A nanobody against a copper-binding protein

The target was a copper-binding protein from Betaproteobacteria. The site lay mostly on its beta strands, where a patch of leucine, valine and threonine sat among several lysines and an arginine, beside a short loop.

Target sequence: MNKLLTGMVLGLLAVSFNAAYAHGEAKAKHGGVVAKASDLGFELVGTPTGAVIYIDDHGKPMAPAGMAGKLTVLKGSEKSEAELAVAGDKLEAKGVKLAAGAKVVAALTTPSRKVITVRFTVK

Starting nanobody: EVQLVESGGGLVQPGGSLTLSCAASGFISLYDIMAWYRQAPGKKRELVAFIFDDGDTDYMDSVKGRFTISRDNAKNSVYLQMNSLRAEDTAVYYCAADRYGSDRTSWGQGTLVTVSS

Predicted starting complex, target first:
Amino acid sequence: MNKLLTGMVLGLLAVSFNAAYAHGEAKAKHGGVVAKASDLGFELVGTPTGAVIYIDDHGKPMAPAGMAGKLTVLKGSEKSEAELAVAGDKLEAKGVKLAAGAKVVAALTTPSRKVITVRFTVK
Amino acid sequence: EVQLVESGGGLVQPGGSLTLSCAASGFISLYDIMAWYRQAPGKKRELVAFIFDDGDTDYMDSVKGRFTISRDNAKNSVYLQMNSLRAEDTAVYYCAADRYGSDRTSWGQGTLVTVSS
């Protein structure tokens, strides 16, 4: 029973990744912008009410338990800030808008009181 | 808490240039964002330009191509080169320093720039 040999399906995967894998950002798992800090991956995703951050530990999702932080969004002459709080498997900030070209800084505090700073540019 | 002192403001004709300086009493390398804001009479203070600790910058749309922000960590100073000045650039200009994880922005006292014939 060797039904695992459906290799013909692999050809279609190359087509589905062309737009998503335009260099660095092609690794995004949730449609956001990816950046690295402190040996971790972070993905910033805009939502209708603000923004969320997912954490990746060497390819594995990492729950942000015990973390908190601040998100700062800078675009042109505008600056907005919001708290980042744990919301299940992600950190959530409410009341910000991720406009294209915005510079975003997340300052995260871990349970051990270490501060992680990660920066993104919104596409 | 760092103390910030701006200088270089003055009266200049339209089309002219000025360089603003911001001297810090401590290490600006400890601050994640250095910025210039301005406030015209009767208006809210607005962000003009900012620079991250790695040198990445952005500008308000109306000053792009005319203004350049820079930082010199060794001199604990931030600069704003303002070229092709216009009447609407008339304002008090403030230097600001921000550190992630802090609720407080540090502000200078401001320096007046007047662009007038």

Nothing was measured at the bench: every structure and every outcome here was computed.

In the starting model, the binder's CDR2 laid Phe50 and Phe52 against the target around Leu74 and Lys103, while its Asp54 and Asp56 paired with target Arg119 and Lys103. CDR3 placed Tyr100 against target Val105, and the framework's Leu47 and Met60 met target Ser77. Each variant was made from the best design so far and compared with it.

F50Y, in CDR2, underperformed in silico. Phe50 had rested against target Leu74 and Lys103, whereas the tyrosine variant could not be placed reliably. The added hydroxyl may have found neither room nor a hydrogen-bond partner there.

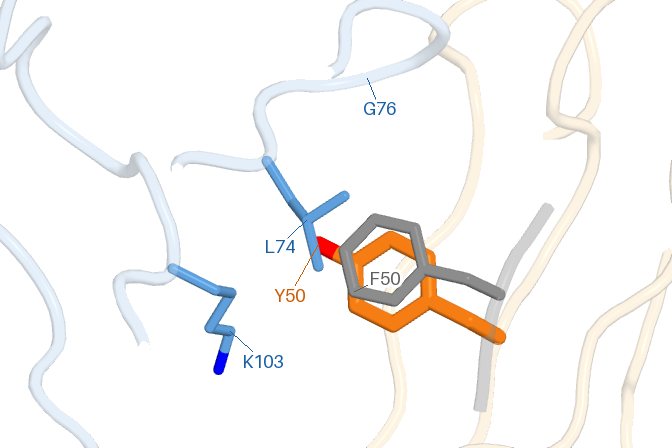
F50Y near target Leu74, Gly76 and Lys103, with the old side chain gray, the new one orange and target residues blue. These views use one predicted model apiece and draw its polar contacts as dashes; the discussion ignores those that don't recur across predictions.

D98R, in CDR3, was strongly disfavored by the calculation. Asp98 had formed a salt bridge with target Lys79, though it also lay near the like-charged Glu81. With arginine, no dependable binding arrangement emerged, perhaps because a long, positive side chain suited the space beside Lys79 poorly.

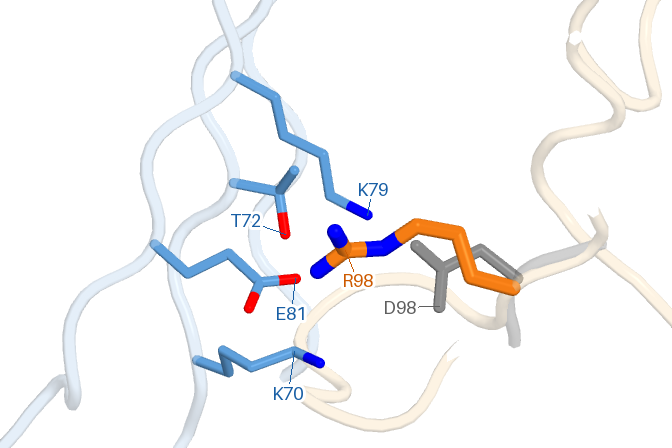
D98R laid onto the earlier design's pose, with target Lys70, Thr72, Lys79 and Glu81.

Y100F, also in CDR3, was predicted to stabilize the complex and was carried forward. Tyrosine had contacted target Val105, Ala107 and Thr117, while phenylalanine lay against Thr72 and Val105. Losing the hydroxyl plausibly let the ring settle better on this largely nonpolar patch.

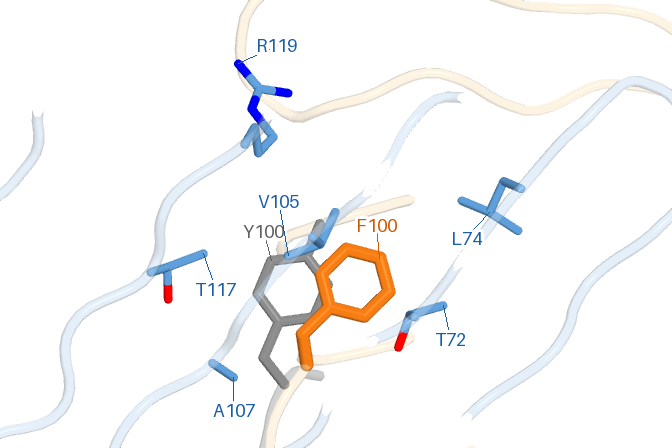
Y100F among target Thr72, Val105, Ala107 and Thr117.

I33L, in CDR1, outperformed the Y100F design in silico and was kept as well. Isoleucine had only grazed target Leu74, but leucine packed against it, while binder Phe52 gave up its own contact with that residue. Moving the side-chain branch one carbon outward seems to have improved the fit.

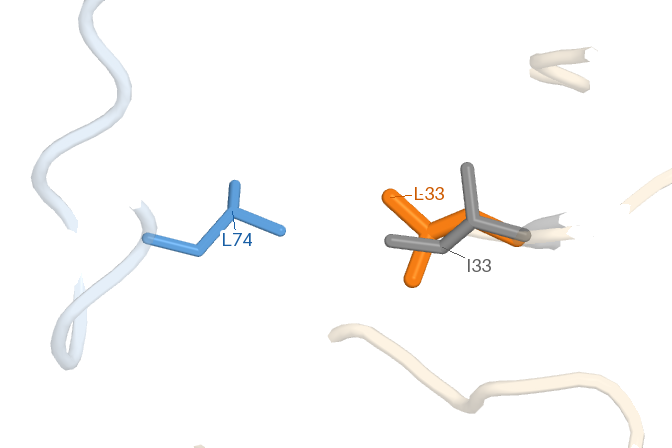
I33L beside target Leu74.

With F52E, in CDR2, the nanobody was expected to be a far weaker binder. The ring had covered target Lys103, Val105 and Arg119, and the glutamate variant had no trustworthy placement. An acid might look suitable between two positive residues, but their long hydrocarbon stems, together with the valine, probably offered a surface better matched to a ring.

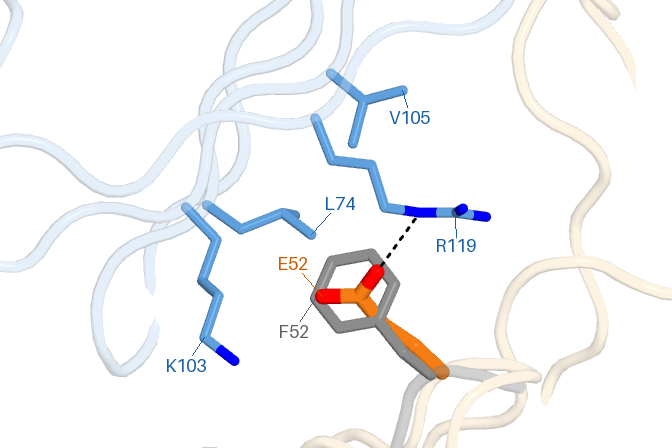
F52E with target Leu74, Lys103, Val105 and Arg119.

The calculation strongly favored D98T, which joined Y100F and I33L in the best design so far. The salt bridge from Asp98 to target Lys79 disappeared, and threonine made no lasting target contact, so the contacts did not explain the gain. One possibility is that a charge here cost more in lost hydration than it repaid. A preference for a small, neutral residue would also fit the arginine result.

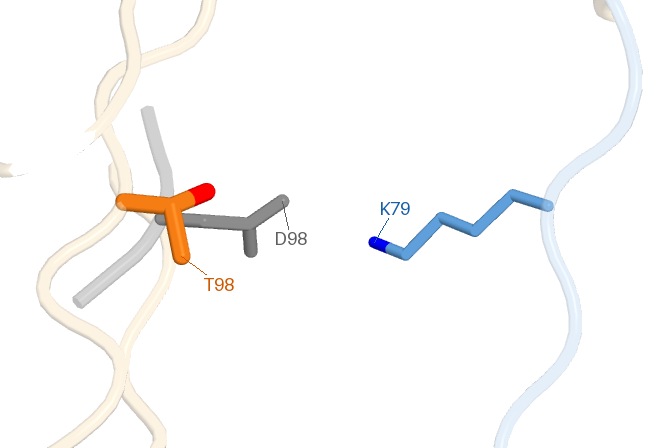
D98T near target Lys79.

F50Q was predicted to destabilize the complex severely. Where phenylalanine had packed against target Leu74 and Lys103, glutamine left the binding arrangement uncertain. Both substitutions at this position added polarity, and the one that also removed the ring fared worse, suggesting a need for a nonpolar aromatic face.

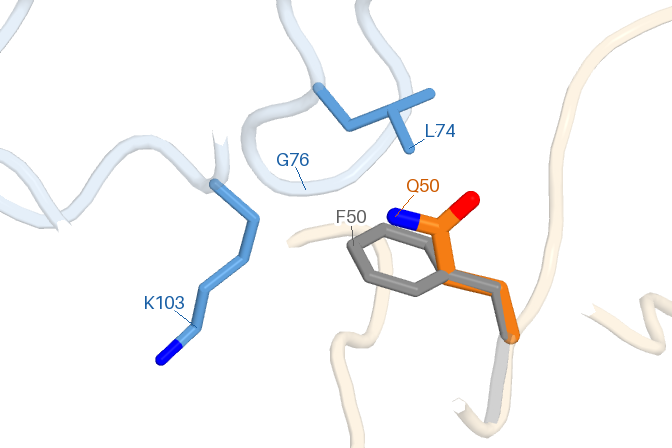
F50Q laid onto the earlier design's pose, with target Leu74, Gly76 and Lys103.

F100I underperformed by a wide margin in silico. Isoleucine kept the contact with target Val105 but exchanged Thr72 for Thr117. Elsewhere, binder Leu33 gained packing against target Leu74, while binder Lys64 and Asp103 came near like charges on the target, Lys75 and Glu81 respectively. Hydrophobicity alone was apparently insufficient, and the broad, flat ring may have helped seat CDR3.

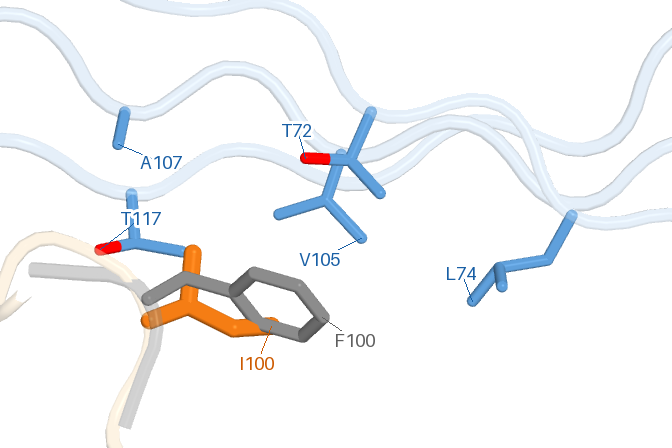
F100I with target Thr72, Val105 and Thr117.

F52A was heavily disfavored by the calculation. The phenylalanine had spanned target Lys103, Val105 and Arg119, and without it the model found no convincing way to dock the binder. A lone methyl group presumably left that surface uncovered.

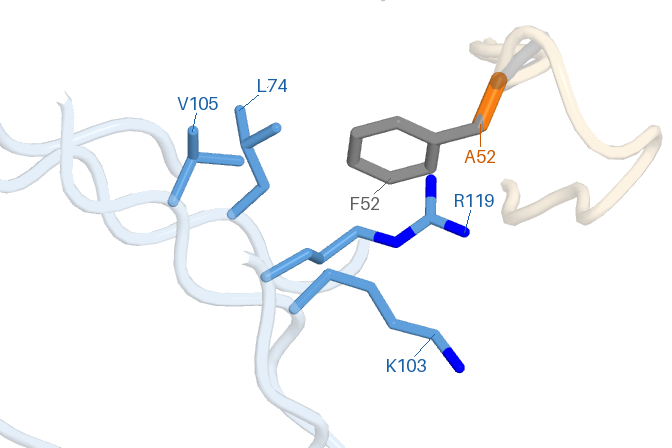
F52A laid onto the earlier design's pose, with target Leu74, Lys103, Val105 and Arg119.

F52I was likewise expected to give a much weaker binder. In place of the ring's packing, isoleucine merely brushed target Leu74. The binder shifted, and its Asp54 lost the salt bridge to target Arg119, which hinted that the ring also helped hold the neighboring charge in position.

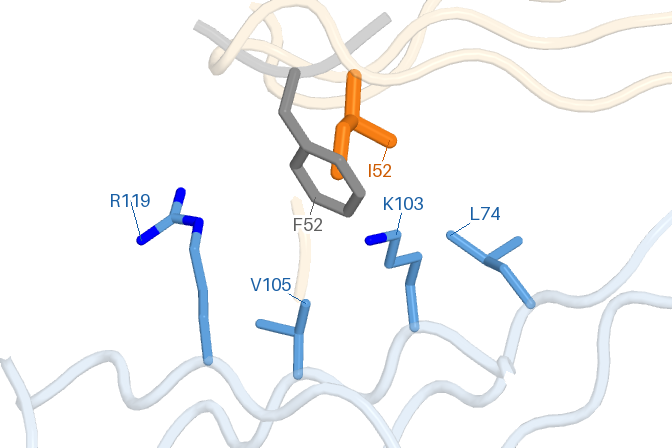
F52I with target Leu74, Lys103, Val105 and Arg119.

For D58A, in CDR2, the prediction was a greatly destabilized complex. Asp58 had hydrogen-bonded to the backbone of target Gly76 in the best design so far, and the alanine variant could not be positioned with confidence. Alanine's side chain cannot make that bond, which may have anchored the binder to the target's loop.

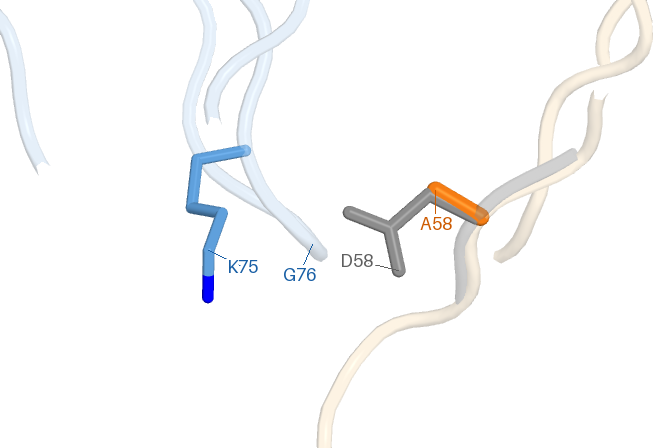
D58A laid onto the earlier design's pose, with target Lys75 and Gly76.

F52L fell far behind the best design so far in silico. Leucine made only glancing contact with target Leu74 and Lys103, and the salt bridge to target Arg119 passed from binder Asp54 to Asp53. With acidic, small and branched hydrophobic replacements all disfavored, the size and flatness of Phe52 were the likely requirement.

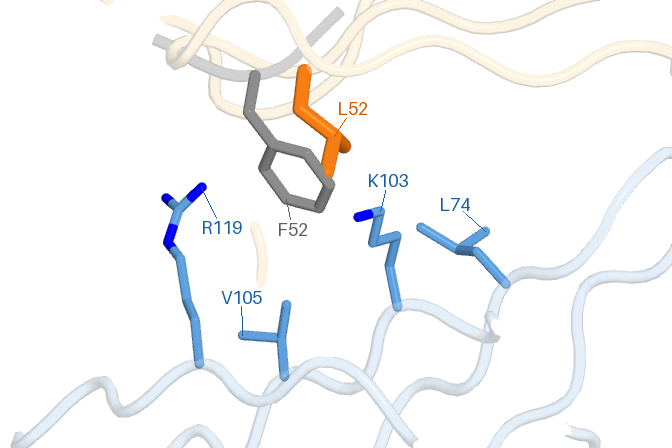
F52L with target Leu74, Lys103, Val105 and Arg119.

D54N, in CDR2, was expected to make a weaker binder. Aspartate had formed a salt bridge with target Arg119, which the neutral asparagine scarcely reached. Binder Asp53 took over the pairing and Phe52 regained contact with target Leu74, but these adjustments apparently did not make up the loss.

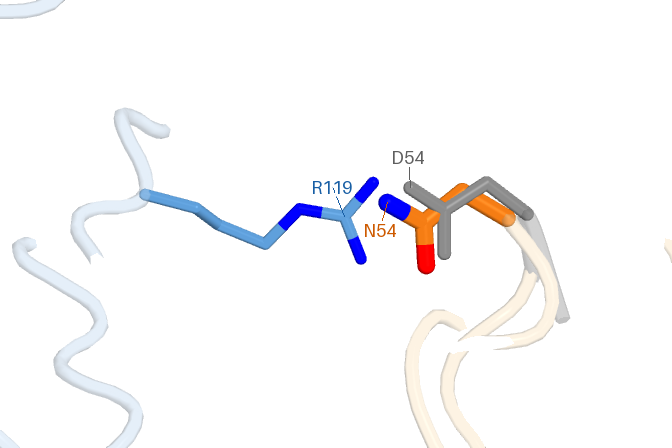
D54N beside target Arg119.

D58I was strongly disfavored by the calculation. It removed the side chain that bonded to the backbone of target Gly76, and no reliable complex was modelled. Since both a small and a bulky nonpolar residue fared badly, the missing polar group was the simplest explanation.

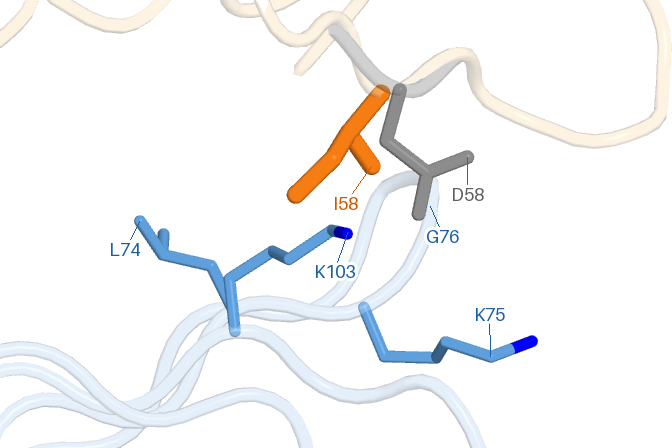
D58I laid onto the earlier design's pose, with target Leu74, Lys75, Gly76 and Lys103.

D54S was predicted to destabilize the complex sharply. Serine hardly touched target Arg119, and again binder Asp53 picked up the salt bridge while Phe52 met target Leu74. These contacts resembled those of D54N and did not explain the larger penalty, although asparagine preserves more of aspartate's shape.

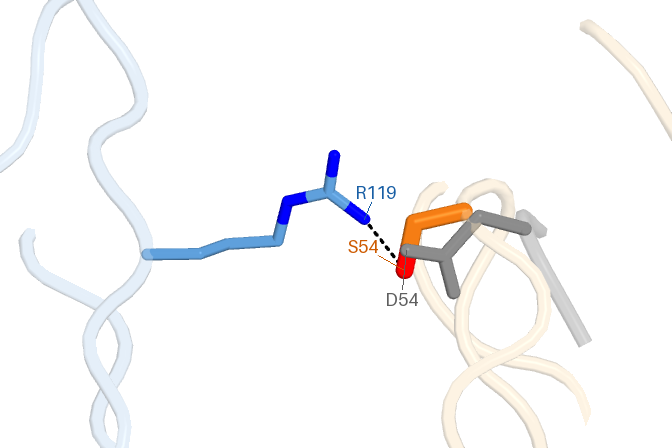
D54S beside target Arg119.

D103N, in CDR3, left the prediction essentially unchanged and was not kept. Aspartate had packed against target Lys70 and formed a salt bridge with it. Asparagine retained the packing and made a hydrogen bond instead, while binder Lys64 came near the like-charged target Lys75. A neutral polar partner seemed to serve Lys70 about as well as an acid.

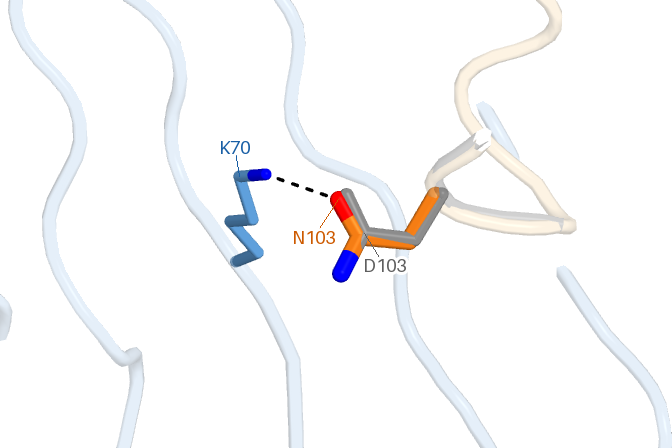
D103N beside target Lys70.

The best design overall carried I33L, D98T and Y100F. It was expected to be a far stronger binder than the starting nanobody, and its interface was modelled with confidence.

Final nanobody: EVQLVESGGGLVQPGGSLTLSCAASGFISLYDLMAWYRQAPGKKRELVAFIFDDGDTDYMDSVKGRFTISRDNAKNSVYLQMNSLRAEDTAVYYCAATRFGSDRTSWGQGTLVTVSS

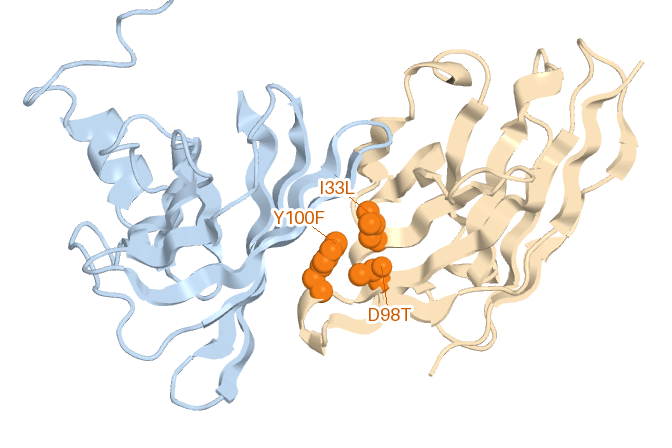
The whole final complex, with the target pale blue, the binder pale orange and the side chains of I33L, D98T and Y100F as orange spheres.

Taken together, the predictions favored a binder with phenylalanines at positions 50, 52 and 100, covering target Thr72, Leu74 and Val105 and lying against Lys103 and Arg119. Around these rings they favored aspartate at 54 to pair with target Arg119, and at 58 to bond to the backbone of target Gly76. Leucine was preferred to isoleucine at binder position 33, and neutral threonine to either charged residue at 98, while 103 accepted aspartate or asparagine. Binder Asp56, Leu47 and Met60 also contacted the target but were never varied.

The calculation disfavored adding polar groups to the rings or replacing them with nonaromatic side chains, removing the acids at 54 and 58, and placing a charge at 98. Although the site was rich in positive residues, the predictions rewarded an acid only at particular positions.